Mutating an antibody Fv against a DUF3717 protein

The target is a DUF3717 domain-containing protein from Burkholderiales, or possibly one domain of it. Its site combines a largely hydrophobic helical surface, several charged helix residues and a loop. Nothing here rests on measurement; all structures and outcomes are predicted.

Target sequence: MDITLSELEEAINYWRSLRPSRGEERALSPEVDALATVYAMMIFKQEKTIPMEQIDHTSQQLLESWRNKGN

Starting Fv: VH: QVQLVQSGAEVKKPGASVKLSCKASGFTFTDSYMSWVRQAPGQGLEWMGEIDAKDGETNYAQKFQGRVTITADTSTSTAYMELSSLRSEDTAVYYCARIYTISFPRIGITLFLGIDSWGQGTLVTVSS VL: DIQMTQSPSSLSASVGDKVTITCHASQGYTVGLAWYQQKPGKAPKPLIYAASLLESGVPSRFSGGGSGADYTLTISSLQPEDFATYYCQQLVSDSSTFGQGTKVEIK

Predicted starting complex, target first:
């Protein structure tokens, strides 16, 4: 239901490994950009958790895929 | 309180170089990225480059590659920008700036969100 | 380098008008999209980070939106102090560019 900053970091790391940026430490993939935007918003607003339904649809799908990766 | 205090106005002839300083206070300088942005009279903002104050690593706009050098002195918390082979079109106000970043040390990425502090600007005039 | 194209380059408006400024990036990264306000003779000041996050002290009449390659800055009801030039900026780890600016003038 709620996502934590730590879970979001793990999801970012997961999608970064599957969708590496072009070049070395350059641009973020669209998947990582979406999740990183949510992370930035949480840091900016000093929120440690966020309800899943308050996140954009793309990020919800990326987080669901991350949680279900062991299925 | 974050402050970025820049060196005073400069008047230069074509072909000379200029080195500007930006003294930082109110934050941990070595945790920051610093940037230089210029603005010619009546023109827009132009990004020149940046430096990671921790390790001195730089990135420059292609337009300035080979003419600009950005450095940082961690012992004095001061960023510098040197521009060589000056031309009249280099007449501008030069700003130093701090970039707001979010770092993920465990996964090795840094997010660059924008400039959160600007210096007062330094006018450099290049005239023959 | 990422190309940033703002539109319009200038506009005239009256107090109370809704104003929308757009920024098109040749490659867009929402987390690295910022907006600034600049008045003559002054350094720019930050308005928005990550396309939509208002900087502390920025009035709520300012809002940002968009994703991918296209972004907007909206002023819902223009005030006398909002007549200024507005810039977008795209930041990535090794490069940055500003839009060319949009001058908002009083009618």
């Amino acid at each position: 239901m709620d996502i934590t900053l730590s879970e979001l970091e793990e999801a970012i790391n997961y999608w970064r490994s599957l969708r590496p940026s072009r070049g070395e430490e350059r641009a973020l993939s669209p998947e990582v950009d979406a999740l990183a935007t949510v992370y930035a918003m949480m840091i900016f607003k000093q929120e440690k958790t966020i309800p899943m339904e308050q996140i954009d649809h793309t990020s919800q799908q990326l987080l669901e895929s991350w949680r279900n990766k062991g299925n | 309180q974050v402050q970025l205090v820049q060196s005073g106005a400069e008047v230069k002839k074509p072909g000379a170089s200029v080195k500007l300083s930006c003294k930082a206070s109110g934050f941990t300088f070595t945790d920051s990225y610093m940037s230089w942005v210029r603005q010619a009279p009546g023109q827009g903002l132009e990004w020149m480059g940046e430096i990671d104050a921790k390790d001195g690593e730089t990135n420059y706009a292609q337009k300035f590659q080979g003419r600009v050098t950005i450095t940082a002195d961690t012992s004095t918390s001061t960023a510098y920008m040197e521009l060589s082979s000056l031309r009249s079109e280099d007449t501008a106000v030069y700003y130093c700036a701090r970039i707001y970043t979010i770092s993920f040390p465990r996964i090795g990425i840094t997010l660059f969100l924008g400039i959160d502090s600007w210096g007062q600007g330094t006018l450099v005039t290049v005239s023959s | 380098d990422i190309q940033m194209t703002q539109s319009p380059s200038s506009l005239s408006a009256s107090v109370g008008d809704k104003v929308t400024i757009t920024c098109h990036a040749s490659q867009g990264y929402t987390v690295g999209l910022a907006w600034y306000q600049q008045k003559p003779g002054k350094a720019p000041k930050p308005l928005i980070y990550a396309a939509s996050l208002l900087e502390s002290g920025v009035p709520s009449r300012f809002s940002g939106g968009g994703s991918g390659a296209d972004y907007t800055l909206t002023i819902s009801s223009l005030q006398p102090e909002d007549f200024a030039t507005y810039y977008c900026q795209q930041l990535v780890s090794d490069s940055s560019t500003f839009g060319q600016g949009t001058k908002v003038e009083i009618k």

Numbering is sequential along each chain. Binder residues are marked heavy or light, and unmarked residues are the target's. At the start, CDR-H3 reaches from E9, I12, N13 and R16 to the hydrophobic stretch between A36 and F44. CDR-L1 meets L28, D33, A36 and T37, CDR-L2 covers M41 and F44, and CDR-L3 touches R26.

Versus the starting design, light Y29S is predicted to bind better. The CDR-L1 tyrosine rests against L28, whereas serine hydrogen-bonds to D33. A short hydroxyl side chain suits a carboxylate, and that bond seems worth more than the lost packing. This variant becomes the best design so far.

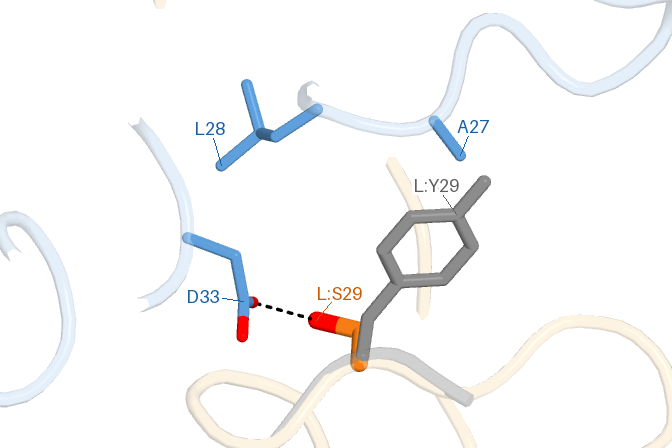
Light Y29S near A27, L28 and D33, with the old side chain gray, the new one orange and target residues blue. These views use one predicted model apiece and draw its polar contacts as dashes; some don't hold up in repeat predictions, and the text doesn't count them.

If light T30K and light D94R are added, binding is expected to improve. Lysine keeps threonine's backbone hydrogen bond to D33 and its contact with T37. In CDR-L3, aspartate's contact with E25 and salt bridge to R26 disappear, and arginine finds no lasting partner. These contacts do not explain the gain, and neither mutation can be credited alone. Both carry forward.

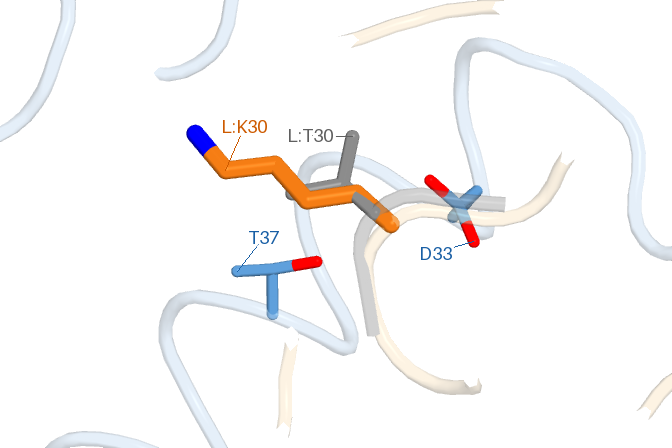
Light T30K beside D33 and T37.

In the heavy I102H variant, predicted recognition of the target is poorer. The CDR-H3 isoleucine lies against Y39, A40 and I43, while histidine meets F44 instead. The pose shifts, and heavy F104 leaves E9 and I12 for A40 and I43. A polar ring probably fits this hydrophobic patch less well, and isoleucine stays.

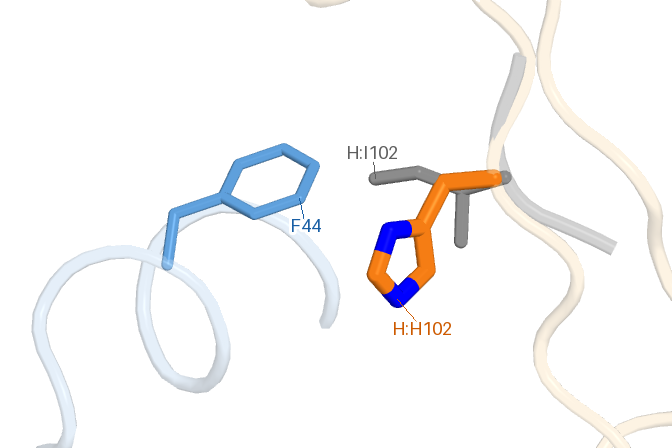
Heavy I102H beside F44, with the old binder laid onto the new pose.

Flag on light K30S with light V92Y: a large predicted affinity loss. Light position 30 loses its backbone bond to D33, and neighboring light V31 loses its own to T37. In CDR-L3, valine's packing against E25 and A27 gives way to a tyrosine that only grazes R26 and A27. A new salt bridge from heavy E50 to R26 apparently cannot offset the loosened CDR-L1. The pair is dropped.

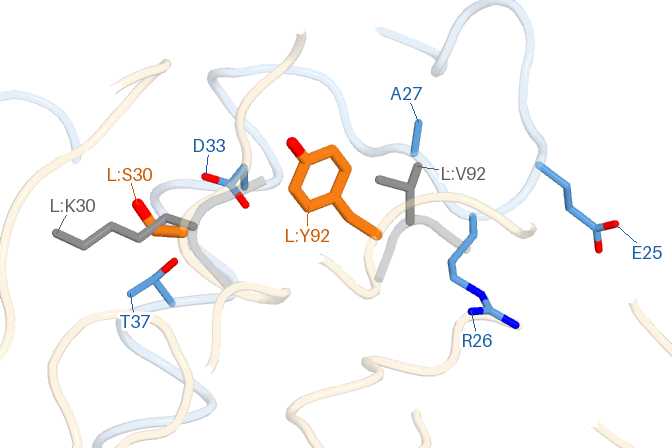
Light V92Y and light K30S with E25, R26, A27, D33 and T37.

Entry note: the variant with light Q27M and light V31R is modelled to bind less tightly than the best design so far. Methionine gives up glutamine's contacts with E25 and A27. Arginine reaches L28 and forms a salt bridge with D33, but valine's backbone bonds to D33 and T37 vanish, as does the one from light K30 to D33. Those bonds may matter more than the added charge pair. Neither mutation is kept.

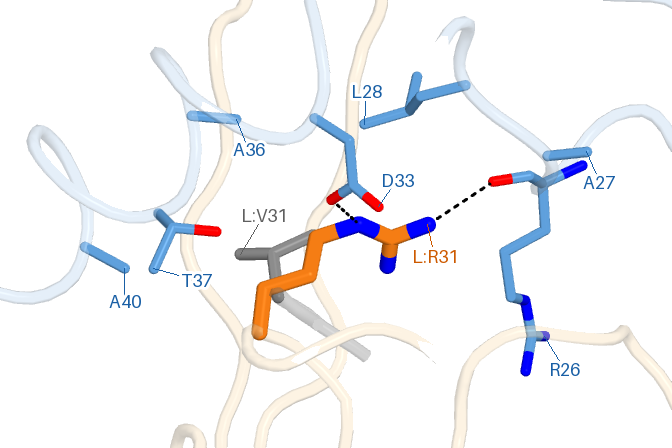
Light V31R among target residues including L28, D33, A36 and T37.

Versus the best design so far, heavy P105E with light S29L is predicted to bind far worse. Leucine cannot make serine's hydrogen bond to D33. Neither proline nor glutamate holds a target contact, though proline may help shape CDR-H3. The pose moves, with heavy I102 leaving Y39 and A40 and heavy Y100 leaving F44. Either mutation could be responsible, and both are discarded.

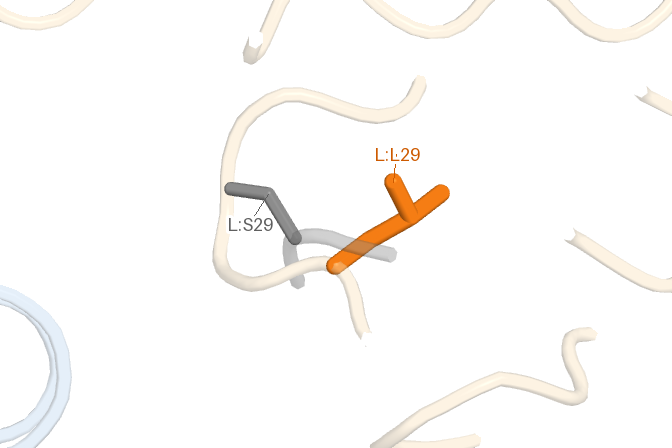
Light S29L with the old binder laid onto the new pose and no target residue close enough to draw.

If heavy R106S is made, predicted binding is essentially untouched. In the current model this CDR-H3 arginine only brushes E9 and E10, while serine hydrogen-bonds to E9. A short polar contact may be a fair trade for a loose charge attraction. The design keeps arginine.

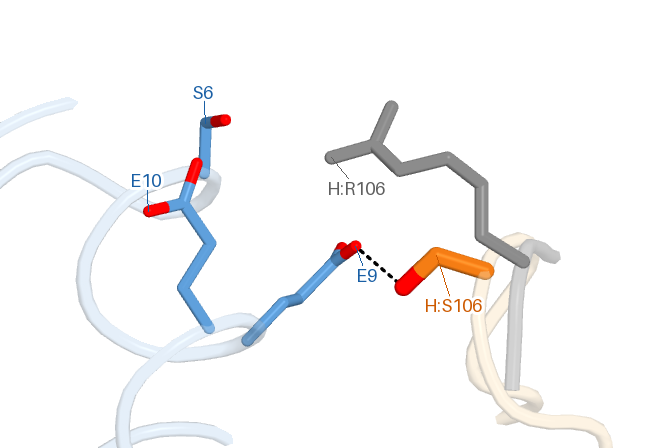
Heavy R106S near S6, E9 and E10.

In the variant with heavy I107L and light S93E, computed recognition is intact. Leucine keeps isoleucine's contact with N13 and adds a backbone bond to R16. Glutamate lies against R26 as serine does, while light R94 moves close to the like-charged R26. The changes may be minor or may cancel, and neither mutation is adopted.

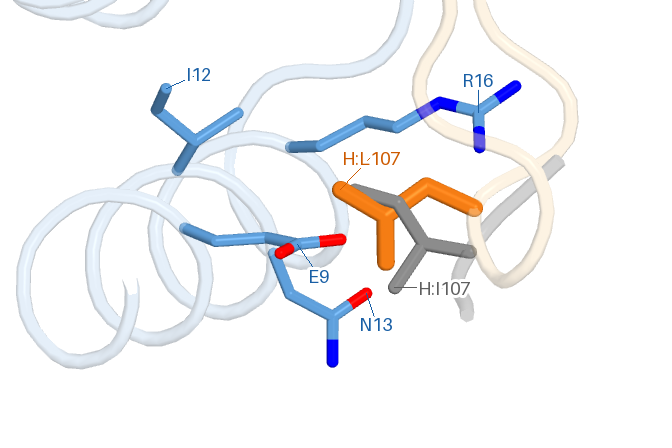
Heavy I107L with E9, I12, N13 and R16.

Flag on heavy Y100W with heavy F104M: a predicted affinity gain. Tryptophan keeps tyrosine's partner, F44, and methionine keeps phenylalanine's partners, E9, I12 and Y39. Heavy I107 gains contact with E9, while light Y49 loses F44. A broader ring may cover F44 better, or a flexible side chain may settle better between I12 and Y39; the variant does not separate these effects. Both mutations join the best design so far.

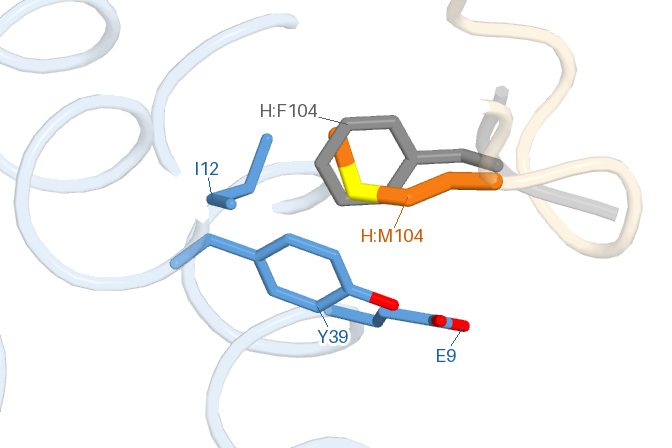
Heavy F104M with E9, I12 and Y39.

Entry note: light L53M with light V92S is expected to bind about as tightly as the updated design. In CDR-L2, methionine retains leucine's contacts with M41 and F44 and also reaches A40. Serine loses valine's packing against E25 and A27, only skimming E25. A small gain could be balancing a small loss. Neither carries forward.

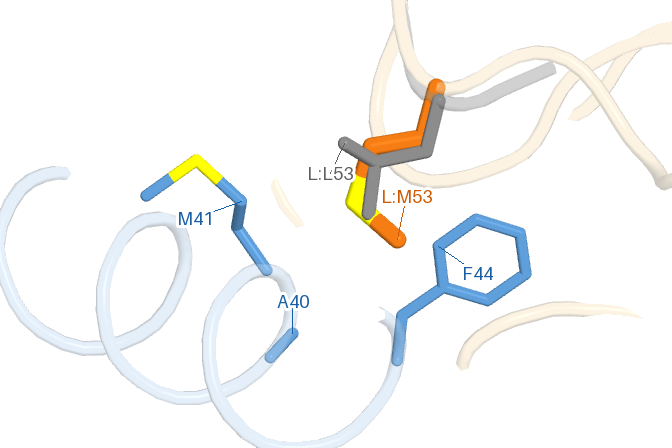
Light L53M beside A40, M41 and F44.

Versus the best design so far, heavy I107V with heavy I109M is predicted to bind about equally well. Valine keeps isoleucine's contacts and adds a backbone bond to E9 and packing against R16. Methionine stays on R16 and extends to L28. Heavy R106 trades its E9 salt bridge for backbone bonds to E9 and N13, which may help explain why the extra contacts bring no gain. Both isoleucines remain.

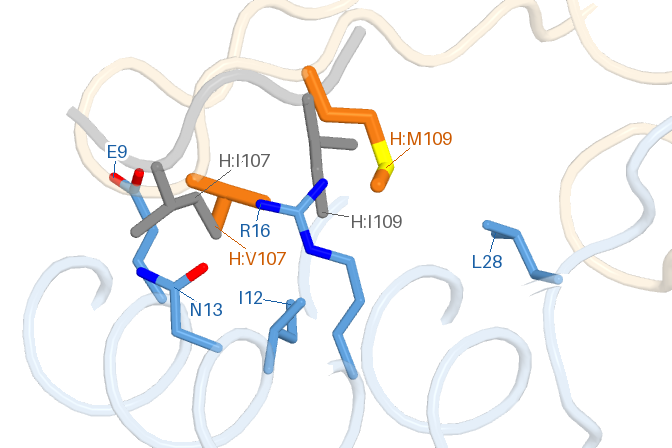
Heavy I107V and heavy I109M with E9, I12, N13, R16 and L28.

If light L54Y and light V92H are made, binding is expected to stay about the same. Tyrosine, like leucine, sits at the fringe of F44. Histidine exchanges valine's E25 and A27 contacts for R26 and L28, hydrogen-bonding to the R26 backbone. Other binder residues also gain R26 or release E25, suggesting a different but comparable hold on the target loop. The pair is set aside.

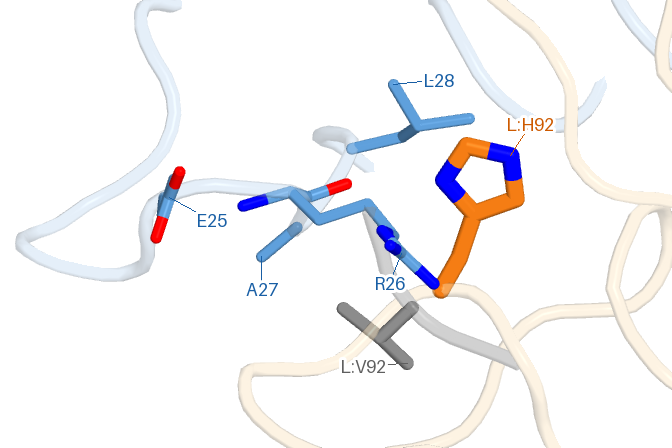
Light V92H beside E25, R26, A27 and L28.

In the variant with heavy M104L and light S29Y, modelled recognition is poorer. Leucine preserves methionine's contacts with E9, I12 and Y39, although heavy R106 loses its E9 salt bridge. The restored tyrosine leans on L28 and D33 without serine's hydrogen bond. That loss is a plausible cause, given the earlier light Y29S result, but leucine may contribute. Neither is retained.

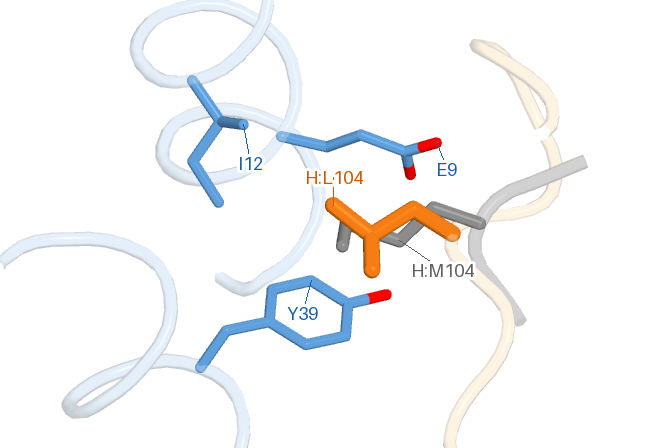
Heavy M104L with E9, I12 and Y39.

Flag on heavy R106I with heavy L111R: a large computed affinity loss. In the best design so far, heavy R106 hydrogen-bonds to S6 and forms salt bridges with E9 and E10; isoleucine merely rests on E9. Arginine at heavy position 111 abandons leucine's A36 contact for a salt bridge to D33, a hydrogen bond to T37 and packing against A40. The pose shifts, taking heavy M104 off E9 and I12 and heavy I102 off Y39. The new polar contacts seem unable to repay these losses, and the pair is dropped.

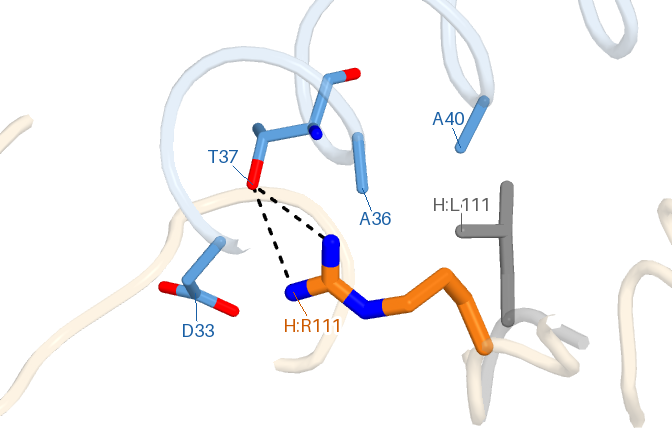
Heavy L111R near D33, A36, T37 and A40, with the old binder laid onto the new pose.

Entry note: heavy I107V with light E55I is predicted to bind about as tightly as the best design so far. Valine again adds a backbone bond to E9 while heavy R106 loses its salt bridge there. Light position 55 hardly reaches F44 with either side chain, so its chemistry probably matters little. The design is unchanged.

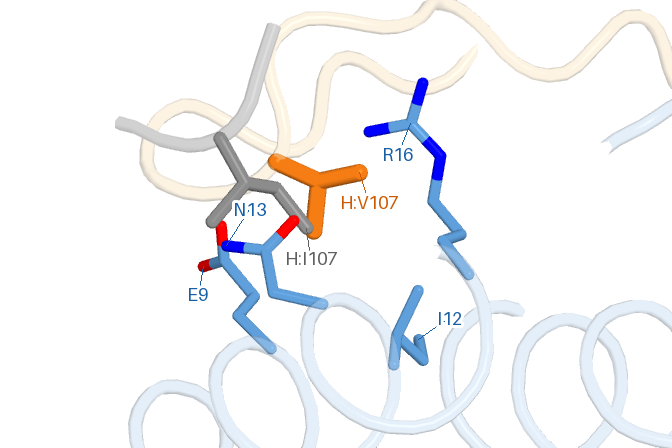
Heavy I107V with E9, I12, N13 and R16.

Versus the best design so far, light S29F is predicted to bind worse. Phenylalanine has no hydroxyl to offer D33 and makes only glancing contact with it. Light D1 and light Q27 also release E25, while heavy E50 and heavy F112 pick up R26. This lone mutation supports the inference that serine's hydrogen bond matters, and serine stays.

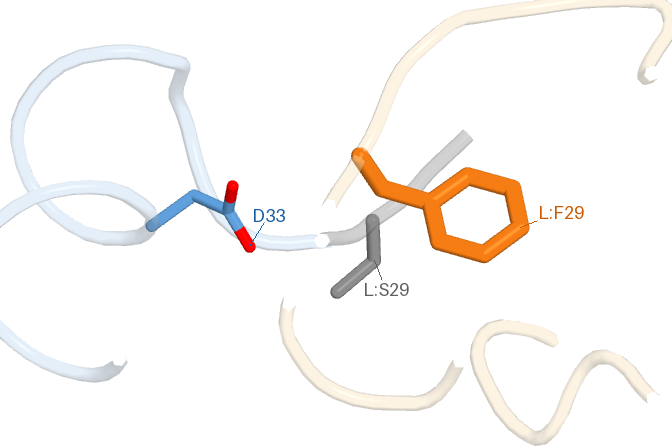
Light S29F beside D33.

The best design overall carries light Y29S, light T30K, light D94R, heavy Y100W and heavy F104M. It is predicted to bind far better than the start, and its interface is modelled with confidence.

Final Fv: VH: QVQLVQSGAEVKKPGASVKLSCKASGFTFTDSYMSWVRQAPGQGLEWMGEIDAKDGETNYAQKFQGRVTITADTSTSTAYMELSSLRSEDTAVYYCARIWTISMPRIGITLFLGIDSWGQGTLVTVSS VL: DIQMTQSPSSLSASVGDKVTITCHASQGSKVGLAWYQQKPGKAPKPLIYAASLLESGVPSRFSGGGSGADYTLTISSLQPEDFATYYCQQLVSRSSTFGQGTKVEIK

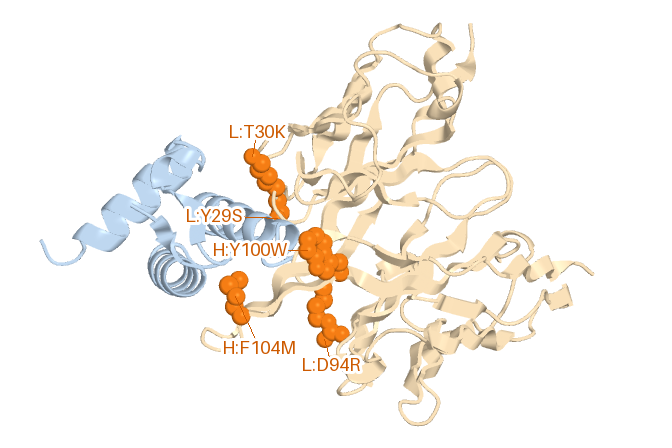
The final complex, with the target pale blue, the binder pale orange and side chains that differ from the start as orange spheres.

On the helices, the predictions favor hydrophobic coverage: heavy W100 and light L53 on F44, heavy I102 on Y39, A40 and I43, heavy M104 on E9, I12 and Y39, and heavy L111 on A36. At D33 and T37, they favor a small hydrogen-bonding serine at light position 29 and intact backbone bonds from light K30 and light V31. The support for heavy W100 and heavy M104 is joint, as is that for light K30 and light R94.

There is more latitude elsewhere. Heavy position 106 accepts arginine or serine near E9, heavy positions 107 and 109 and light position 53 accept similar hydrophobic residues, and light position 92 tolerates serine or histidine in the pairs tried. The predictions argue against bulky residues at light position 29 and histidine at heavy position 102. Less directly, paired mutations warn against arginine at light position 31 or heavy position 111, losing heavy P105, and combining light K30S with light V92Y. A new salt bridge appears to be a poor trade when it displaces CDR-L1's backbone bonds or CDR-H3's hydrophobic packing.